Substitutions in a minibinder designed against a DUF4303 domain-containing protein

Target, a DUF4303 domain-containing protein from Bacteroidota (possibly one domain of it): MLNEELKDQILQTKLVYLNGYLASLAAINSFSVIGMNYKLFAYNFSDGNIEGAIQNNSYELFGVYPNDWDVELTEVKDWKERLEIELVKPVMQQPSILSDKENETIRDLKSRIKNSINDFITLLEKEFAEISTNIYESTVTKGGFYRIMGIDLVFEIEETKIIFLQILGND

Starting minibinder, 66 residues: MSEFTITDRQKIALVAFEELFDDFIDFLQELLDDDDDDDDDRKEYLKELIEILKDAREQLKSALEQ

Folding the sequences together gives this model.
């Protein structure tokens, strides 16, 4: 009992910290594409039913009720590379509100943003991927428009929990 | 409530990220403070972005002060 309470508090501390990091990255990346939203969620599941856990939480994740959306999970080995691509995409763009000269002055900041993205991916690997039994990409297979860019990753932990990483970019 | 501390690795990465974040806000503030800029729409957009970044900065700071 006490060990489980300690584990839960450690998990919540990690989520608050990593979500602070993600919110900051999303704010920085909103220069080029308004509507960046990056967040980690933790959900319990049983009997191997990860899709059901995602669907049961679809209002929090997608803003829709469970019967309106379906997801498909595909095991993914190159998740770090896929995640980096989606997080770096906005960094590579010149914001429309900046002149060419102003955009040039932030070249070093953009490089530091890319380093922070790599640091986040390294932290995510150490905190969740190393203890995951499987890592999946979650793809919406039924429902309306979801996003213009991004990726959803699911880290399965101890066959009882998932960590759902939502990387969401919309106009 | 027991104290849970952030690992040394996390602290180093967070300090670097906080410095980057503050430098980014400073850059936007310098653009906003430019007396020669008469683009009111751009200035309003910059104010909005700075406020968003400051709110995200406070969220990150709160996560560090467990």
């Amino acid at each position: 009992m006490l060990n489980e309470e300690l584990k839960d508090q450690i998990l919540q501390t990690k989520l608050v910290y990593l979500n602070g990091y993600l919110a900051s990255l999303a704010a920085i990346n909103s220069f080029s594409v308004i509507g960046m939203n990056y967040k980690l969620f933790a959900y319990n599941f049983s009997d191997g039913n990860i899709e059901g856990a995602i669907q049961n939480n679809s209002y929090e994740l997608f803003g829709v009720y469970p019967n309106d959306w379906d997801v498909e999970l595909t095991e993914v080995k190159d998740w770090k590379e896929r995640l980096e691509i989606e997080l770096v995409k906005p960094v590579m763009q010149q914001p429309s509100i900046l002149s060419d000269k102003e955009n040039e002055t932030i070249r070093d900041l953009k490089s530091r943003i890319k380093n922070s993205i790599n640091d986040f991916i390294t932290l995510l690997e150490k905190e969740f991927a190393e203890i995951s039994t499987n890592i999946y990409e979650s793809t919406v297979t039924k429902g309306g428009f979801y996003r213009i860019m991004g990726i959803d990753l699911v880290f399965e932990i101890e066959e009882t929990k998932i960590i759902f990483l939502q990387i969401l970019g919309n106009d | 409530m027991s104290e849970f501390t952030i690992t040394d690795r996390q602290k180093i990465a967070l300090v670097a990220f906080e410095e980057l974040f503050d430098d980014f806000i400073d850059f936007l503030q310098e653009l906003l403070d430019d007396d020669d800029d008469d683009d009111d729409d751009r200035k309003e957009y910059l104010k909005e972005l700075i406020e968003i970044l400051k709110d995200a900065r406070e969220q990150l700071k709160s996560a560090l002060e467990q």

The site was mostly helical. Target Tyr17, Tyr21, Leu25, Ala27, Ile28 and Phe31 formed a largely hydrophobic surface around Ser24, continued by Ile106, Leu109 and Ile113 and accompanied by the charged Glu102, Arg112 and Asp119. The binder met this surface with two helices. All structures were modelled, and computation rather than experiment decided whether a substitution strengthened, weakened or maintained predicted binding. Each variant was made from, and compared with, the best design so far, called the incumbent.

Binder Glu19 to Thr, in helix 1, ranked level with the starting design and was not kept. Both side chains only grazed target Arg112, suggesting that the negative charge had contributed little.

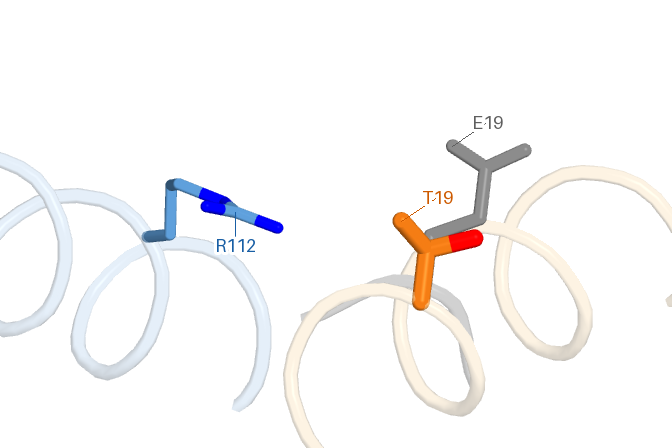
Binder Glu19 to Thr beside target Arg112, with the old side chain in gray, the new one in orange and the target in blue. Only one of the repeated predictions is pictured each time, with dashes for its possible hydrogen bonds; some don't hold up in repeat predictions, and the text doesn't count them.

Binder Phe21 to Tyr, also in helix 1, scored on a par with the incumbent and was set aside. The phenylalanine lay against target Ser24 and Ile28, whereas the tyrosine hydrogen-bonded to the backbone and side chain of Ser24 and no longer engaged Ile28. The polar gain may have been offset by the loss of nonpolar contact.

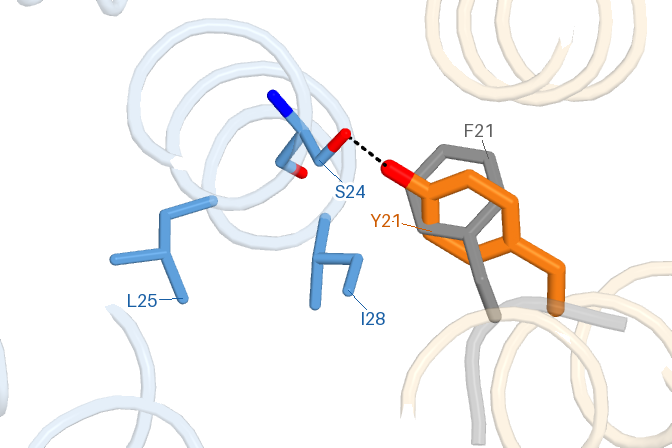
Binder Phe21 to Tyr, with target Ser24, Leu25 and Ile28.

In helix 2, binder Ile52 to Leu left the ranking essentially unchanged, and the incumbent stood. The isoleucine rested on target Ala27, which the differently branched leucine only brushed. A new contact between binder Leu64 and target Tyr17 may have compensated.

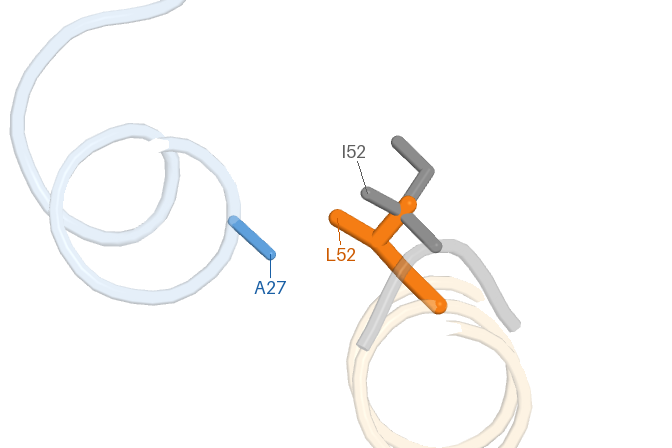
Binder Ile52 to Leu beside target Ala27.

Binder Ala63 to Gly, near the end of helix 2, matched the incumbent in silico and was not adopted. The alanine touched target Tyr17, while the glycine had no persistent partner, so the methyl group appeared dispensable.

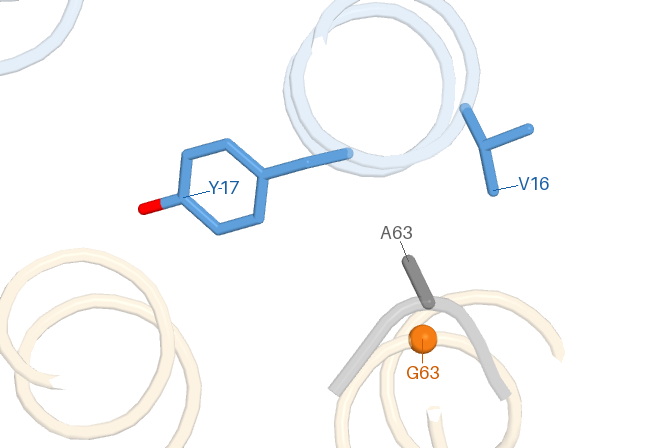
Binder Ala63 to Gly, with target Val16 and Tyr17.

The variant with binder Phe17 to Gln ranked about the same and was not retained. From helix 1, the ring had contacted target Tyr21, Ser24, Leu25, Ile28 and Ser116. Glutamine stayed against Tyr21 and Ser24, gave up Leu25 and Ile28, and hydrogen-bonded to Ser24 and Ser116. These serines probably allowed an amide to stand in for a hydrophobic ring.

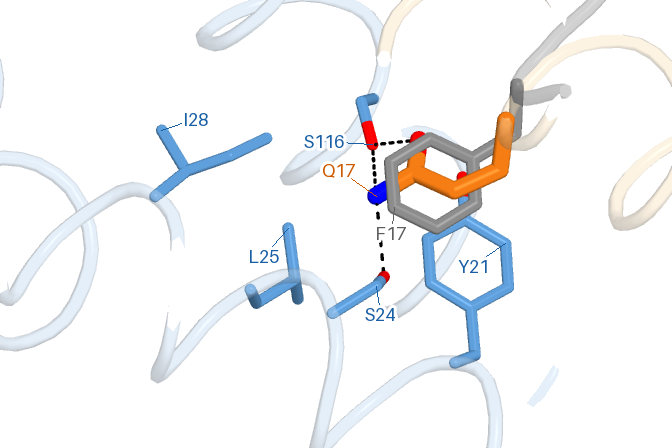
Binder Phe17 to Gln among target Tyr21, Ser24, Leu25, Ile28 and Ser116.

Binder Leu46 to Ile, in helix 2, was predicted to leave the stability of the complex much as it was, and leucine stayed. Contact with target Ile97 became marginal. Elsewhere, binder Phe4 gained target Thr13 and binder Leu14 lost target Tyr17, changes that apparently balanced out.

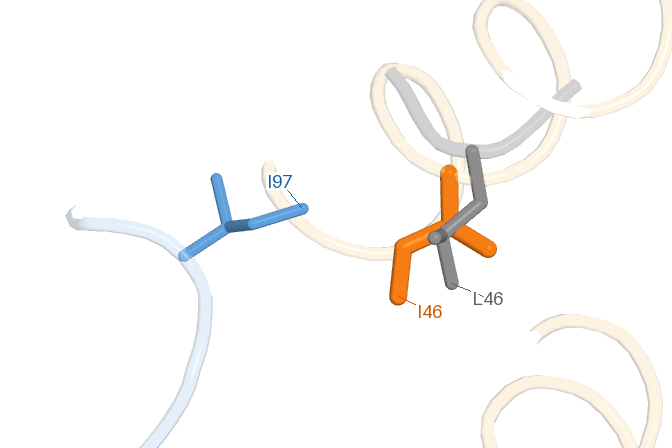
Binder Leu46 to Ile beside target Ile97.

Binder Tyr45 to Phe, in the same helix, scored alongside the incumbent and did not replace it. The ring kept its contact with target Ile97 and also reached Ile34. The tyrosine had made no hydrogen bond to the target in this design, which may be why its hydroxyl was not missed.

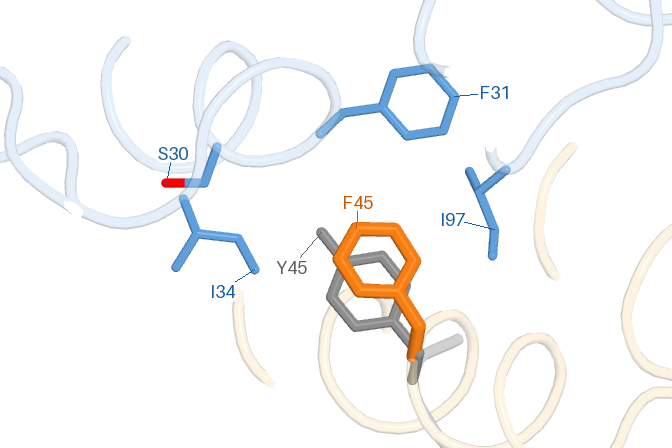
Binder Tyr45 to Phe, with target Ser30, Phe31, Ile34 and Ile97.

With binder Leu14 to Arg, in helix 1, the ranking held steady and the starting design remained the incumbent. The leucine had lain against target Tyr17 and Tyr21, but the arginine made no lasting contact. New contacts from binder Tyr45 to target Ile34 and from binder Leu64 to target Tyr17 may have covered the loss.

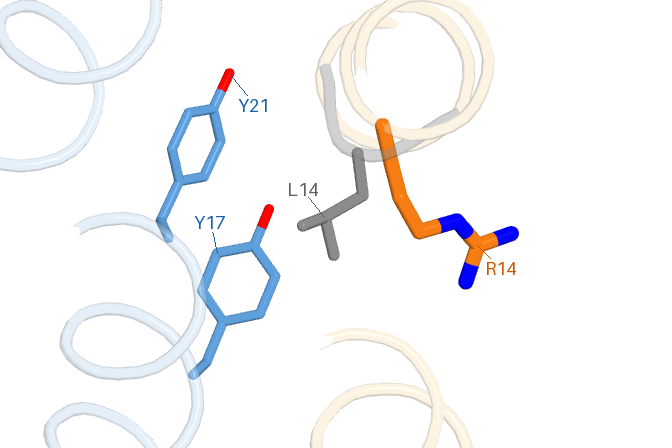
Binder Leu14 to Arg near target Tyr17 and Tyr21.

Binder Asp23 to Tyr, in helix 1, ranked lower and was discarded. A salt bridge to target Arg112 gave way to contact with target Leu109, while binder Leu20 and Leu46 lost target Ile113 and Ile97, respectively. A carboxylate opposite the arginine seemed to be worth more than added aromatic surface.

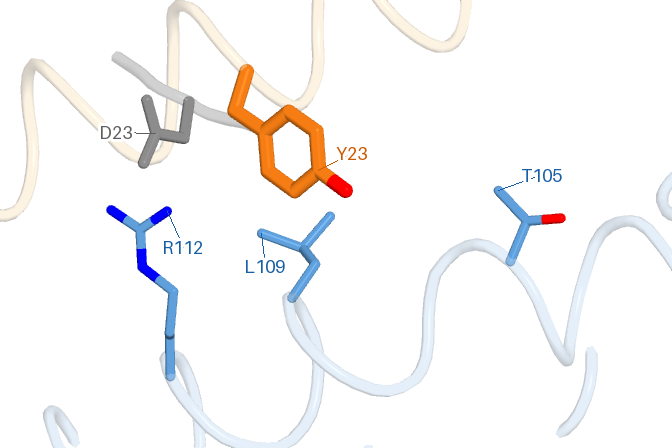
Binder Asp23 to Tyr, with target Thr105, Leu109 and Arg112.

Binder Phe21 to Ile outperformed the starting design in silico by a wide margin and became the incumbent. The isoleucine kept the contact with target Ser24 but not that with Ile28, so local contacts did not explain the gain. Farther away, binder Phe4 reached target Thr13 and Tyr17, and binder Ala13 met target Asp119. A compact aliphatic residue may have let helix 1 settle in a way that neither phenylalanine nor tyrosine permitted.

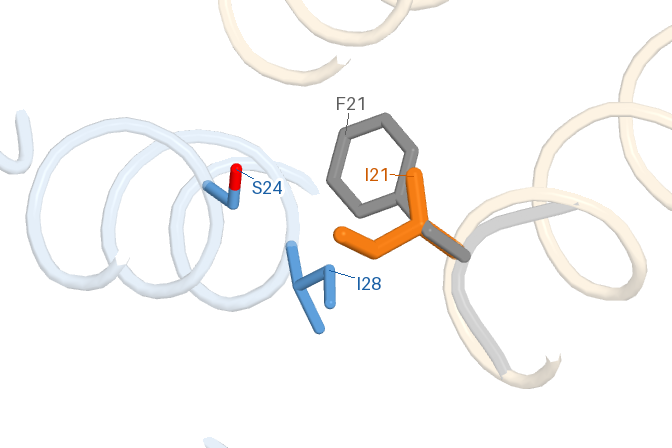
Binder Phe21 to Ile, with target Ser24 and Ile28.

Binder Tyr45 to Val scored below the new incumbent and was dropped. With Ile21 in the binder, the tyrosine hydrogen-bonded to the backbone of target Ser30 and lay against target Ile34 and Ile97. Valine retained only Ile97, and binder Phe27 lost target Leu109 as other contacts shifted. The short nonpolar side chain presumably lacked both the reach and the hydroxyl now useful here.

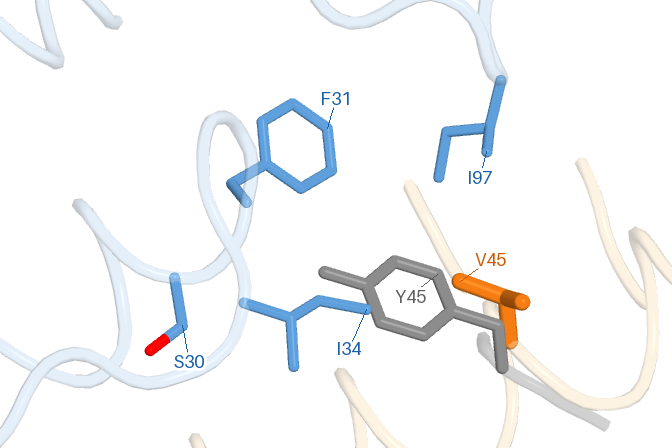
Binder Tyr45 to Val, with target Ser30, Phe31, Ile34 and Ile97.

In helix 1, binder Leu28 to Phe was predicted to destabilize the complex and was not kept. Either residue contacted target Phe31, but in the variant binder Phe24 lost its own contact with that ring, and binder Tyr45 lost its hydrogen bond to target Ser30. The bulkier side chain may have displaced its neighbours, at a cost that new helix 1 contacts with target Ile28, Thr105 and Leu109 did not repay.

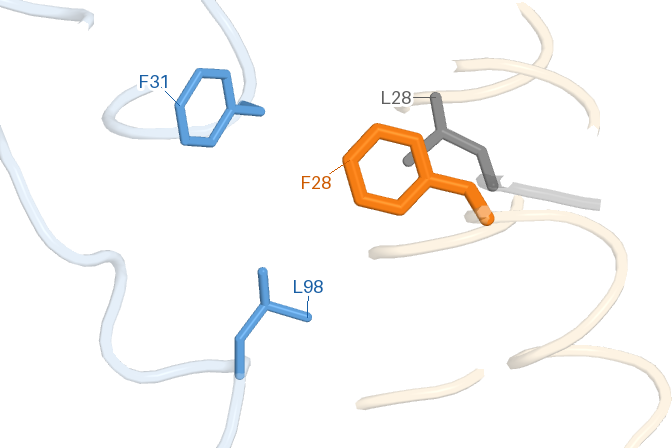
Binder Leu28 to Phe near target Phe31 and Leu98.

Binder Ala63 to Gly, now combined with Ile21, ranked higher and was carried forward. The alanine had rested on target Val16 and Tyr17, whereas glycine only skimmed these and Thr13. Binder Asp23 added close contact with target Arg112, and binder Phe27 gained target Glu102 and Thr105. Meanwhile binder Phe17 lost target Ile28, and binder Arg42 lost its hydrogen bond to the target Ile97 backbone and its salt bridge to Glu102. Glycine usually costs helix stability, but removing the methyl group may have let the binder seat differently. The same substitution had been neutral earlier, so its benefit appeared to depend on Ile21.

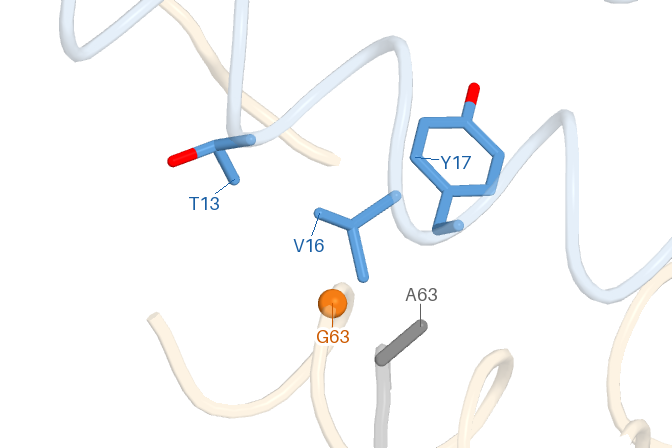
Binder Ala63 to Gly, with target Thr13, Val16 and Tyr17.

Binder Phe24 to Tyr, in helix 1, scored far below this incumbent and was rejected. The phenylalanine sat among target Ile28, Phe31, Leu109 and Ile113, of which tyrosine kept only Ile28 and Leu109. The hydroxyl found no hydrogen-bond partner on the target, and placing it in so hydrophobic a pocket probably carried both steric and desolvation costs.

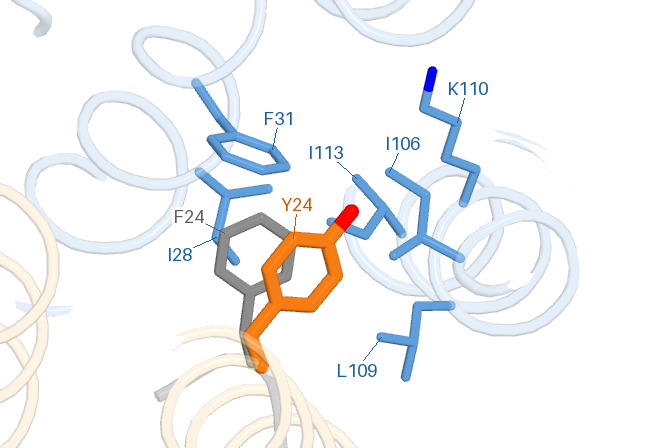
Binder Phe24 to Tyr among target Ile28, Phe31, Ile106, Leu109, Lys110 and Ile113.

Binder Tyr45 to Phe, repeated with Ile21 and Gly63 in place, underperformed in silico, and tyrosine was retained. The tyrosine had contacted target Ser30 and Ile34 and hydrogen-bonded to the Ser30 backbone, while phenylalanine lay against target Phe31 and Ile97 instead. Binder Phe24 also lost target Leu109. Unlike in the starting design, removing the hydroxyl now broke a hydrogen bond, a plausible reason for the different outcome.

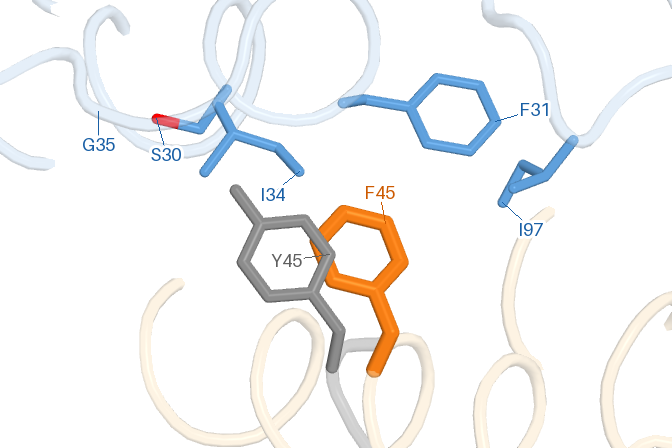
Binder Tyr45 to Phe, with target Ser30, Phe31, Ile34, Gly35 and Ile97.

Binder Ala13 to Lys, in helix 1, ranked much lower and was not adopted. Lysine preserved the contact with target Asp119 and added a salt bridge to it. However, binder Asp23 fitted less closely against target Arg112, and binder Phe27 lost target Glu102 and Thr105, although binder Arg42 recovered its polar contacts. The long side chain may have shifted the helix enough to outweigh the new charge pair.

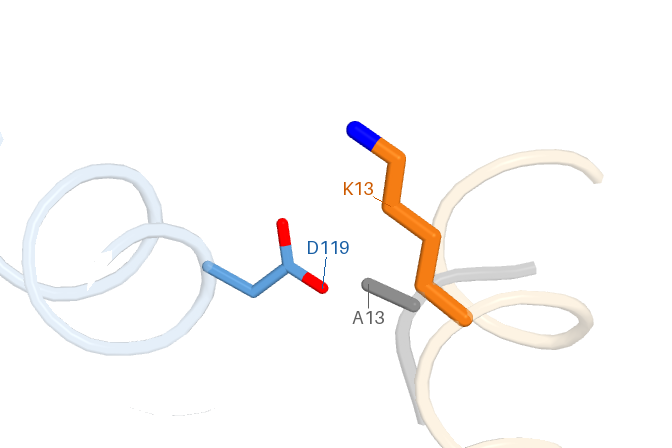
Binder Ala13 to Lys beside target Asp119.

The best design overall carried Phe21 to Ile and Ala63 to Gly. It ranked far higher than the starting design, and its interface was predicted with confidence.

Final minibinder: MSEFTITDRQKIALVAFEELIDDFIDFLQELLDDDDDDDDDRKEYLKELIEILKDAREQLKSGLEQ

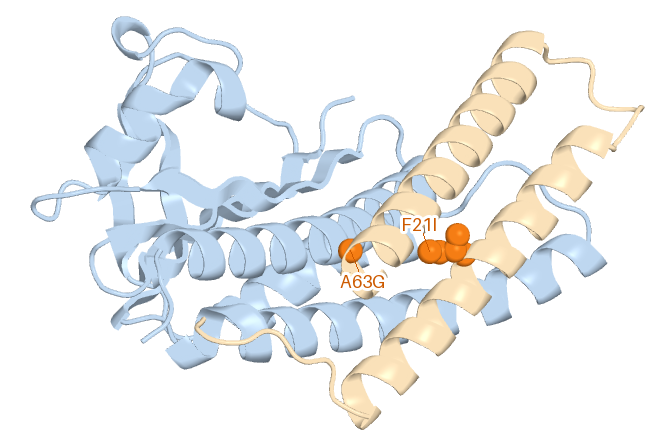
The final complex, with the target in pale blue, the binder in pale orange and the side chains that differ from the start as orange spheres.

Taken together, the predictions favored a hydrophobic core in which binder Phe17, Leu20, Phe24, Phe27 and Leu28 of helix 1 covered the target surface spanning Tyr21, Ile28, Phe31, Leu109 and Ile113. In helix 2, binder Leu46, Leu49, Ile52 and Leu53 lined the region of target Ala27 and Phe31, while binder Phe4, Leu60 and Leu64 gathered around target Tyr17. Within the binder, position 24 did better with an unhydroxylated ring and position 28 with leucine. A compact aliphatic residue was preferred at 21, opposite target Ser24, and once it was present, so was glycine at 63. The favored polar anchors were binder Asp23 opposite target Arg112 and, in the improved designs, binder Tyr45 bonded to the target Ser30 backbone. Binder positions 14, 17, 19, 46 and 52 tolerated the substitutions tried, though only the starting design was tested there. The predictions argued against added bulk at binder positions 13 and 28, a hydroxyl in the pocket around 24, and the loss of either polar anchor, and a new hydrogen bond or salt bridge was not enough by itself to raise a design's rank.